Mutating a nanobody against an anti-sigma factor antagonist

The target is an anti-sigma factor antagonist from Desulfovibrio.

Target sequence: MGTLTITRQATALIVQLYGELTLQTAPDFRKDIESAVNDNQTEYLVLDLSKVSFIDSSGIGMLVALKTQMTNRSISVFLLNPSEQARTTLQLVQLTSFFHILTGEDAMLTILPE

Starting nanobody, the binder, numbered sequentially: QVQLQESGGGLVQAGGSLRLSCAASGRTLNVIRMGWFRQAPGKEREFVAAVFLIFGKLYYADSVKGRFTISRDNAKNTVFLQMNSLKPEDTAVYYCAGTEKEGDPTDPSSYEYWGKGTQVTVSS

A model of the two together, with the target as the first chain:
């Protein structure tokens, strides 16, 4: 089971995902993210993956589809602070360079909503 | 690949104002920070101002705080530098810079993309 928290700063939509991102959870995550994007004027979608405990290939497939959809709408997508497991899985499927990954160590990112 | 083009430079009397524009083109969706630097003859390029585009956080060099304002338009492809209360020491070539990477906004080496520069001359 997965849950998310949505916050907005300017035209950035920040989505914190919790739990596992898998075949069972990905459709609900995607639906909720798409709804939040459609309900607001969004230029930047920031997916905070720091609390995602596990992600498999189905979860990565959802992220790819979501990024592709958002790029077609001229919405920039960033993955923020993915766990070591998530980074390793991205490397194994050779998709690390497809995503724009931010570590959150930049001083500019320290002002993210809590 | 991102290309940056500055405009709006020129000659102005001390105390006057200029507005610089930086138009970004190409693959701009991944740019996360844009900034302005300047270089006077015989000096090193120095930081002026920057904006973190995702959250709109602004940074200014102490020498320009209160006089210069960095901003962007709603299209995200243009960044402006409004320069008020100009002084002769503001005379320089002004460069627009941008990056897709995290880093120190005041450090020129943290920027991947650079414009060709626009001359600003402030006469006394």
């Amino acid at each position: 089971m997965g849950t998310l928290t949505i916050t907005r700063q300017a035209t950035a939509l920040i989505v914190q995902l919790y739990g596992e991102l898998t075949l069972q959870t990905a459709p609900d995550f995607r639906k909720d993210i798409e709804s939040a994007v459609n309900d607001n004027q969004t230029e930047y979608l920031v997916l905070d993956l720091s609390k995602v405990s596990f992600i498999d290939s189905s979860g990565i497939g959802m992220l790819v589809a979501l990024k592709t959809q958002m790029t077609n709408r001229s919405i920039s997508v960033f993955l923020l602070n993915p766990s070591e497991q998530a980074r390793t899985t991205l490397q194994l499927v050779q998709l690390t360079s497809f995503f724009h990954i931010l570590t959150g160590e930049d001083a500019m990112l320290t002002i993210l909503p809590e | 690949q991102v290309q940056l083009q500055e405009s709006g430079g020129g000659l102005v009397q001390a105390g006057g104002s200029l507005r610089l524009s930086c138009a970004a083109s190409g693959r701009t969706l991944n740019v996360i920070r844009m900034g302005w630097f300047r270089q006077a003859p015989g000096k090193e390029r120095e930081f002026v101002a920057a904006v973190f585009l995702i959250f709109g956080k602004l940074y200014y060099a102490d020498s320009v705080k209160g006089r210069f304002t960095i901003s962007r338009d709603n299209a995200k492809n243009t960044v402006f530098l409004q320069m008020n209360s100009l002084k002769p020491e503001d005379t320089a070539v002004y460069y627009c810079a941008g990056t897709e990477k995290e880093g120190d906004p005041t450090d020129p080496s943290s920027y991947e993309y650079w414009g060709k520069g626009t001359q600003v001359t402030v006469s006394s």

Every structure and binding outcome here is a computational prediction, not a measurement.

Problem: The binder's Ser109, in CDR3, makes no lasting contact with the target. Should Ser109Glu go into the affinity-maturation round?

Solution: It is optional, since predicted binding is about the same. Glutamate finds no partner either, which probably explains the indifference. The starting design remains the current lead.

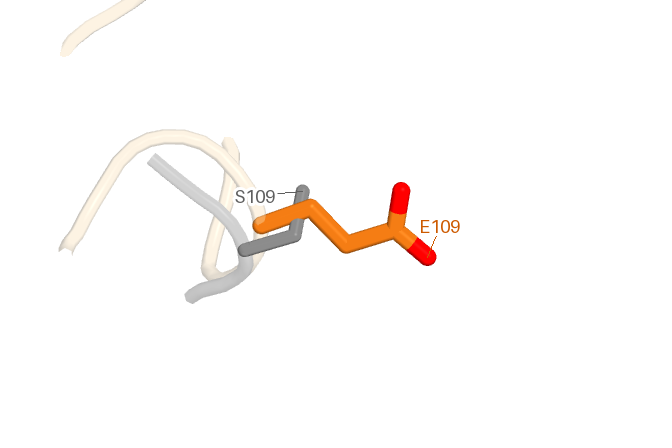
Ser109Glu, with the old side chain gray and the new one orange; target residues, blue in these close-ups, are too distant to appear here. In every panel, a dashed line is a polar contact in that particular model; the description keeps to bonds found in a majority of the models.

Problem: Phe55, in CDR2, rests against the target's Gln9, Ala12, Ile14 and Leu112. Is Phe55Leu a gain-of-affinity substitution?

Solution: Yes, predicted affinity improves, and this variant becomes the current lead. Leucine keeps Gln9 and trades the other partners for the target's Leu109 and Ile111. Elsewhere, the binder's Glu102 gains a hydrogen bond to the backbone of target Glu105, while its Phe52 leaves target Leu109. A smaller, flexible hydrocarbon may fit this largely nonpolar patch better than a ring.

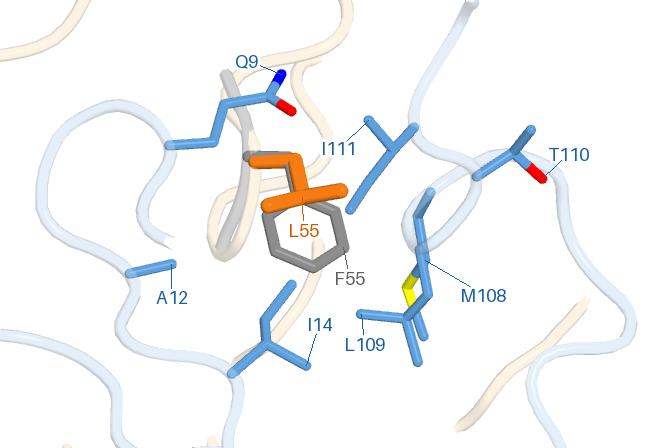
Phe55Leu among target residues including Gln9, Leu109 and Ile111.

Problem: Leu29, in CDR1, lies against the target's Thr71 and Ser74, with a backbone hydrogen bond to Ser76. Phe52, in CDR2, touches target Met108, and the backbone of Gly103, in CDR3, bonds to target Asp106. Does the Leu29Phe, Phe52Tyr, Gly103Ser variant enhance binding?

Solution: No, predicted binding falls sharply, and the nanobody can no longer be placed reliably on the target. Each mutation enlarges a contact residue, so crowding is plausible, but none can be blamed individually.

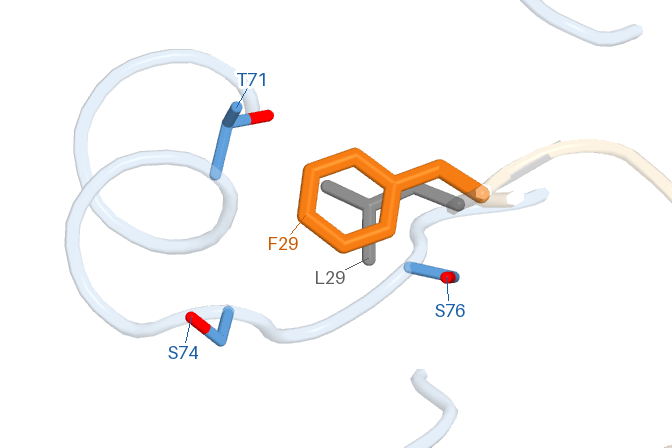
Leu29Phe with the target's Thr71, Ser74 and Ser76.

Problem: The current lead retains Leu29, against the target's Thr71, Ser74 and Ser76. Leu29Thr would impair recognition of the target: true or false?

Solution: True, recognition is predicted to suffer. Threonine preserves the backbone bond to Ser76 but gives up the packing on Thr71 and Ser74. Leucine's longer nonpolar side chain apparently supplies a fit that threonine cannot.

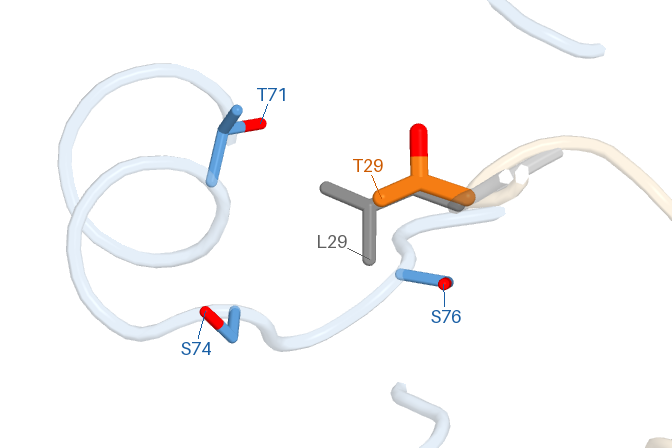
Leu29Thr beside the target's Thr71, Ser74 and Ser76.

Problem: Glu102, in CDR3, touches the target's Leu102 and Met108 and hydrogen-bonds to the Thr103 side chain and the backbone of Thr103, Gly104 and Glu105. It also sits near the like-charged target Asp106. Assume Glu102Thr is introduced. Is binding predicted to drop?

Solution: Yes, steeply. Threonine leans on the target's Asp106 and Ala107, and the hydrogen bonds vanish. A carboxylate is well suited to accepting bonds from a loop's backbone amides, and that seems to outweigh any repulsion from Asp106.

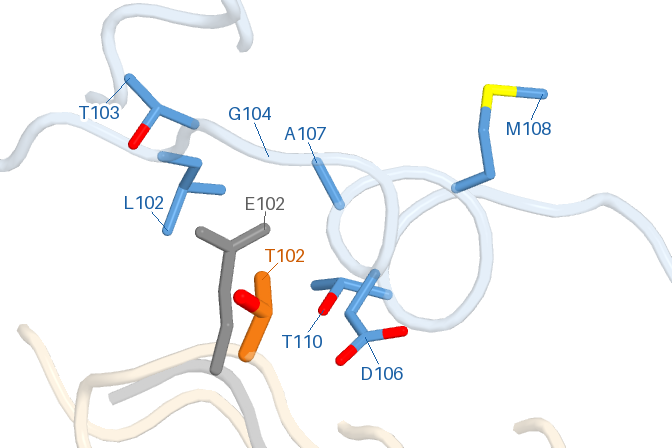
Glu102Thr near the target's Leu102, Thr103, Gly104, Asp106 and Ala107.

Problem: Glu100, also in CDR3, bonds to the target's His100 through its backbone. Should Glu100Gly go into the next round of maturation?

Solution: No, it is predicted to undermine binding severely. The backbone bond survives, but other binder residues let go: Asn30 of target His100, Glu102 of target Glu105, and Gly103 of target Asp106. Glycine's flexibility may loosen the loop and unsettle its neighbors.

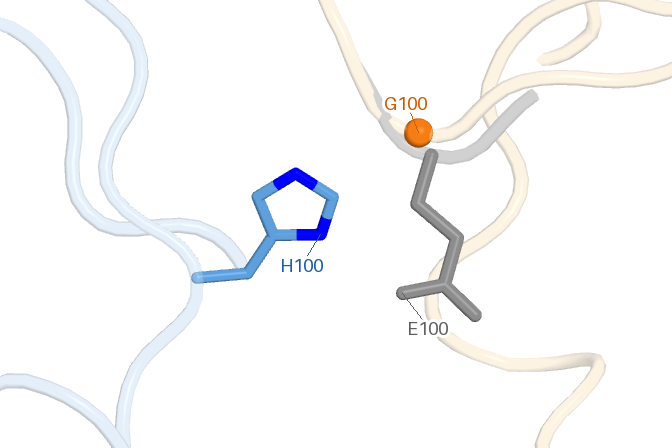
Glu100Gly opposite the target's His100.

Problem: Leu53, in CDR2, only grazes the target's Tyr44. Does Leu53Ala bring a gain in affinity?

Solution: No, computed affinity is greatly reduced. Alanine actually makes closer contact with Tyr44, so the contacts do not explain the loss. Leucine may help support the shape of CDR2.

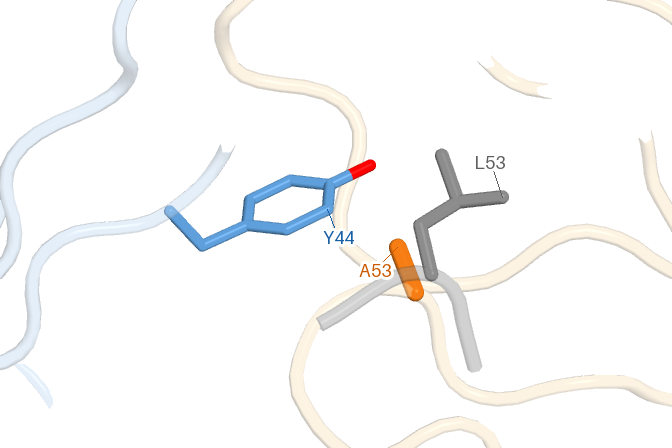
Leu53Ala next to the target's Tyr44.

Problem: Asn30, in CDR1, rests on the target's His100; Leu55 touches target Gln9, Leu109 and Ile111; and Pro105, in CDR3, has no consistent partner. Does the Asn30Gly, Leu55Tyr, Pro105Val variant strengthen binding?

Solution: No, modelled binding weakens. Tyrosine spreads onto the target's Ala12, Ile14 and Thr110, and valine reaches its Met108. However, glycine merely brushes target Phe78 and His100, and the binder's Gly103 loses its bond to target Asp106. The added packing may not repay those losses, though the mutations' separate effects are unknown.

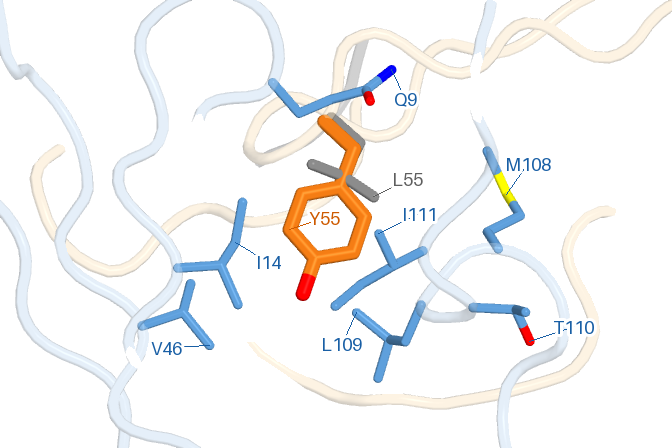
Leu55Tyr with target residues including Gln9, Ile14, Leu109, Thr110 and Ile111.

Problem: The binder's Asn30 sits against the target's His100 without a hydrogen bond. Is it true that Asn30Asp would impair recognition?

Solution: No, recognition is predicted to improve, making this the current lead. Aspartate keeps the packing and adds a hydrogen bond to His100. The binder's Leu55 also reaches target Leu112, while its Glu102 releases target Glu105. A carboxylate of nearly the same shape as the amide is probably a better acceptor for the histidine ring.

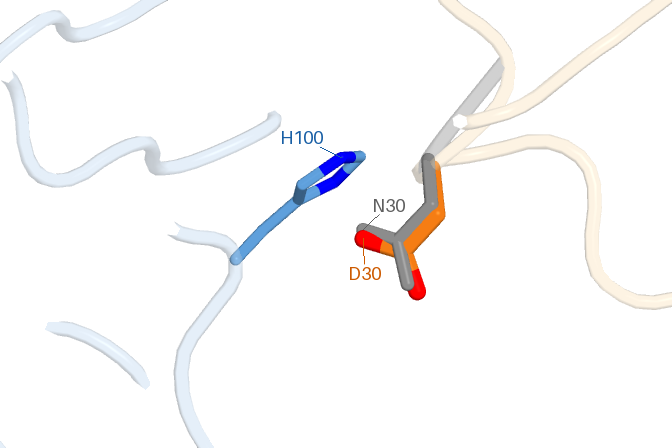
Asn30Asp facing the target's His100.

Problem: Arg33, in CDR1, and Gly56, in CDR2, have no stable target contacts, while Lys57 touches the target's Ala107. Suppose Arg33Phe, Gly56Ala and Lys57Arg are introduced together. Is binding predicted to fall?

Solution: No, it is predicted to rise, and all three mutations pass into the current lead. Arg57 hydrogen-bonds to the backbone of target Thr110, Ala56 skims target Ala10, and Phe33 finds no partner. The binder's Leu55 leaves target Leu112, and its framework Asn74 loses bonds to target Glu43 and Tyr44. Arginine's long reach and hydrogen-bond donors suit a backbone carbonyl, but the gain can be credited only to the group.

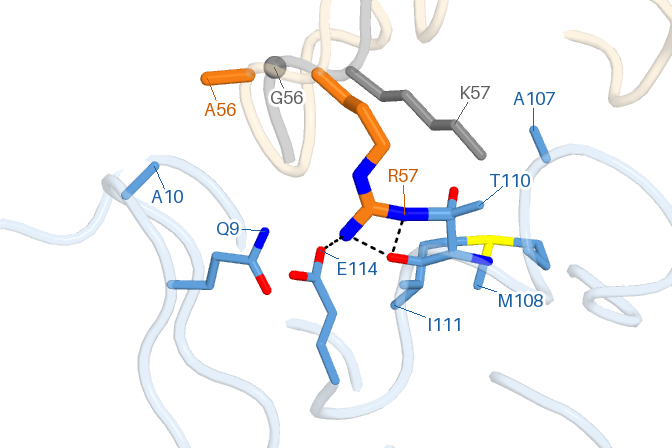
Lys57Arg and Gly56Ala near the target's Ala10, Ala107 and Thr110.

Problem: Arg57 holds the backbone of target Thr110, the binder's Tyr59 has no regular partner, and Asp104, in CDR3, lies at the edge of target Asp106. Should Arg57Asp, Tyr59Lys and Asp104Ser go forward into maturation?

Solution: No, together they are predicted to damage binding badly. Asp57 touches target Pro113 instead, Lys59 just reaches target Glu114, and Ser104 has no steady contact. The binder's Glu102 also loses its bond to target Gly104. Aspartate cannot donate a hydrogen bond as arginine does, which may be part of the cost.

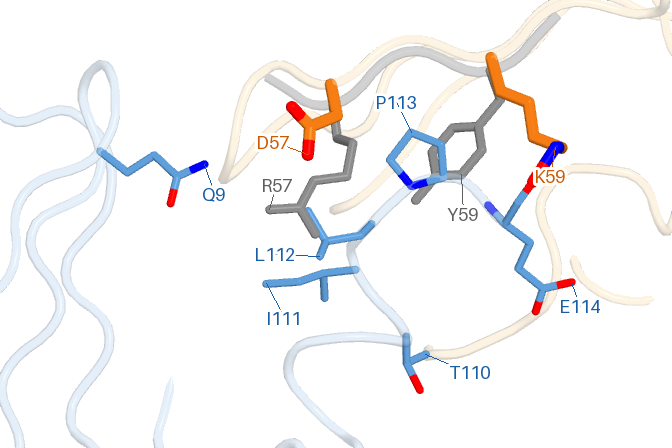
Arg57Asp and Tyr59Lys near the target's Thr110, Pro113 and Glu114.

Problem: Tyr59, in CDR2, makes no sustained contact with the target. Is Tyr59Asp alone a gain-of-affinity substitution?

Solution: No, predicted affinity drops a long way. Aspartate makes no contact either, and the binder's Leu29 slips off target Thr71. These small differences hardly account for the result; the aromatic ring may support the nanobody's own structure.

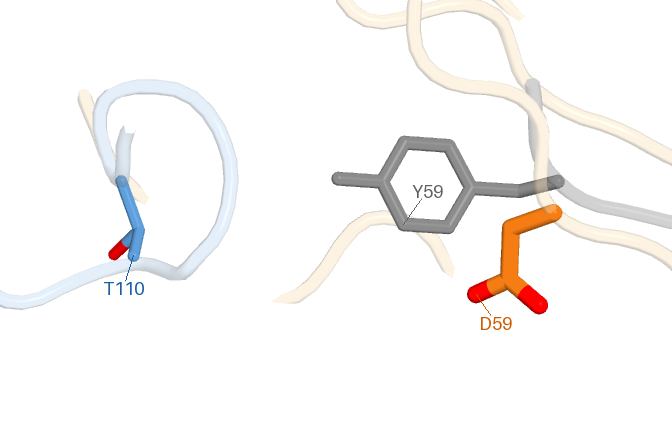
Tyr59Asp with the target's Thr110.

Problem: The binder's Glu102 now lies against the target's Leu102, Thr103 and Met108, hydrogen-bonding to the Thr103 side chain and the backbone of Thr103 and Gly104. Does the Glu102Leu variant enhance binding?

Solution: No, binding is computed to be far weaker. Leucine keeps only target Leu102, and the binder's Leu29 loses target Thr71. Threonine and leucine both forfeit the hydrogen bonds, suggesting that this site needs glutamate's length and carboxylate together.

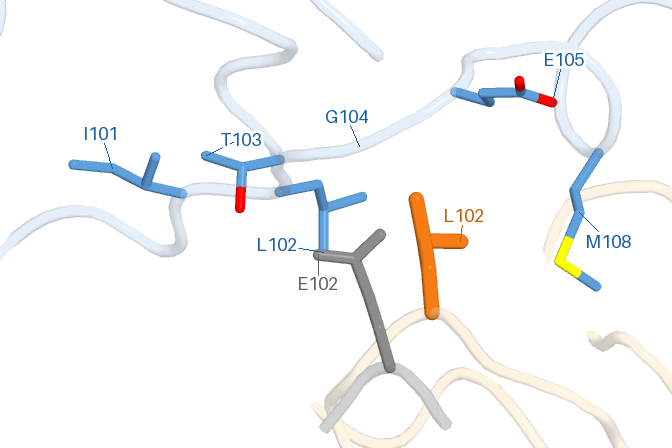
Glu102Leu beside the target's Leu102, Thr103, Gly104 and Met108.

Problem: Leu29 contacts the target's Thr71, Ser74 and Ser76, Phe33 has no firm partner, and Ile54, in CDR2, nestles against target Tyr44 and Phe78. Leu29Gln, Phe33Tyr and Ile54Leu together would impair recognition: true or false?

Solution: True, modelled recognition declines. Leu54 keeps both aromatic partners and Tyr33 stays out of contact, while Gln29 retains only the backbone bond to Ser76. That echoes Leu29Thr and makes position 29 the likeliest cause, although this variant does not isolate it.

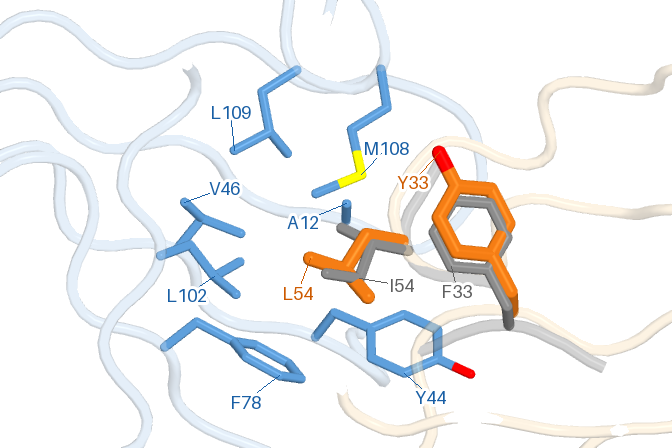
Ile54Leu and Phe33Tyr with target residues including Tyr44, Phe78 and Met108.

Problem: The binder's Arg57 hydrogen-bonds to the backbone of target Thr110. Assume Arg57Ala is introduced by itself. Is binding predicted to drop?

Solution: Yes, drastically, and no dependable binding pose emerges. Alanine's methyl group cannot make that bond. This suggests that arginine anchors the current lead, though it does not show how much arginine gains over the original lysine.

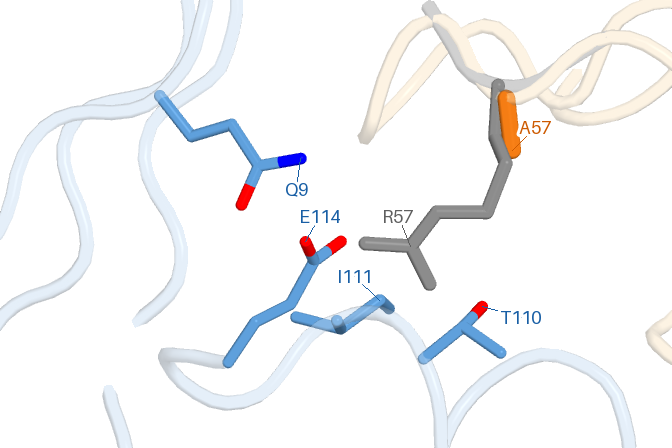
Arg57Ala, laid onto the current lead's pose, near the target's Thr110 and Ile111.

Problem: Asp30 touches and hydrogen-bonds to the target's His100, Phe33 remains without a partner, and Leu55 meets target Gln9 and Ile111. Should Asp30Ala, Phe33Leu and Leu55Gln enter the affinity-maturation round?

Solution: No, they are expected to weaken binding greatly. Gln55 bonds to target Gln9 and the Thr110 backbone and touches Leu109, while Leu33 reaches target Met108. But Ala30 scarcely meets His100, position 55 loses Ile111, and the binder's Leu29 leaves target Thr71. The new contacts apparently cannot replace the old ones, although the blame cannot be divided.

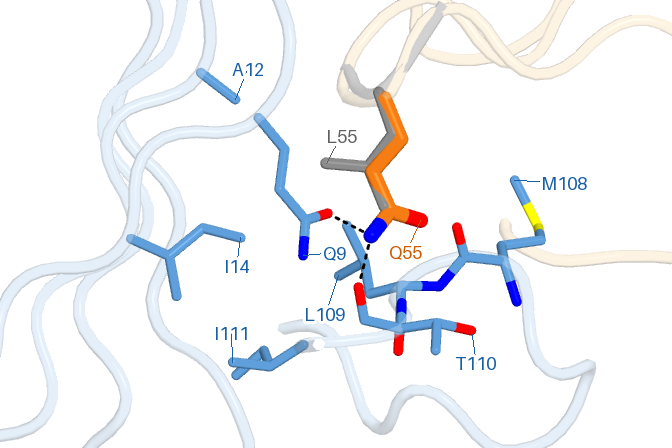
Leu55Gln among target residues including Gln9, Leu109, Thr110 and Ile111.

The best design overall carries Asn30Asp, Arg33Phe, Phe55Leu, Gly56Ala and Lys57Arg. It is predicted to bind far better than the starting nanobody, with a confidently modelled interface.

Its sequence is: QVQLQESGGGLVQAGGSLRLSCAASGRTLDVIFMGWFRQAPGKEREFVAAVFLILARLYYADSVKGRFTISRDNAKNTVFLQMNSLKPEDTAVYYCAGTEKEGDPTDPSSYEYWGKGTQVTVSS

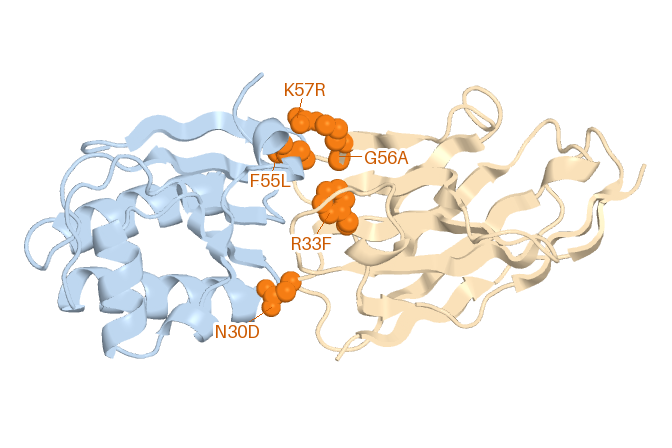
The final complex, with the target pale blue, the binder pale orange and the mutated side chains as orange spheres.

For this target, the predictions favor well-placed hydrogen bonds alongside aliphatic packing. The binder's polar anchors are Glu102, against the target's Thr103 and Gly104 loop; Asp30, against target His100; and the long donor Arg57, against the backbone of target Thr110. Framework Arg72 adds a salt bridge to target Glu43 and a hydrogen bond to Tyr44.

For packing, they favor leucine at binder position 29, against target Thr71 and Ser74, and at 55, against target Gln9 and Ile111. The binder's Ile32, Leu53 and Ile54 cover the aromatic patch formed by target Tyr44 and Phe78.

The predictions argue against polar residues at binder position 29, trimming Leu53 or Arg57 to alanine, and removing the carboxylate at 102. They also favor keeping the binder's Glu100 and Tyr59: a side chain with no evident target contact can still matter, and more contacts need not mean stronger predicted binding.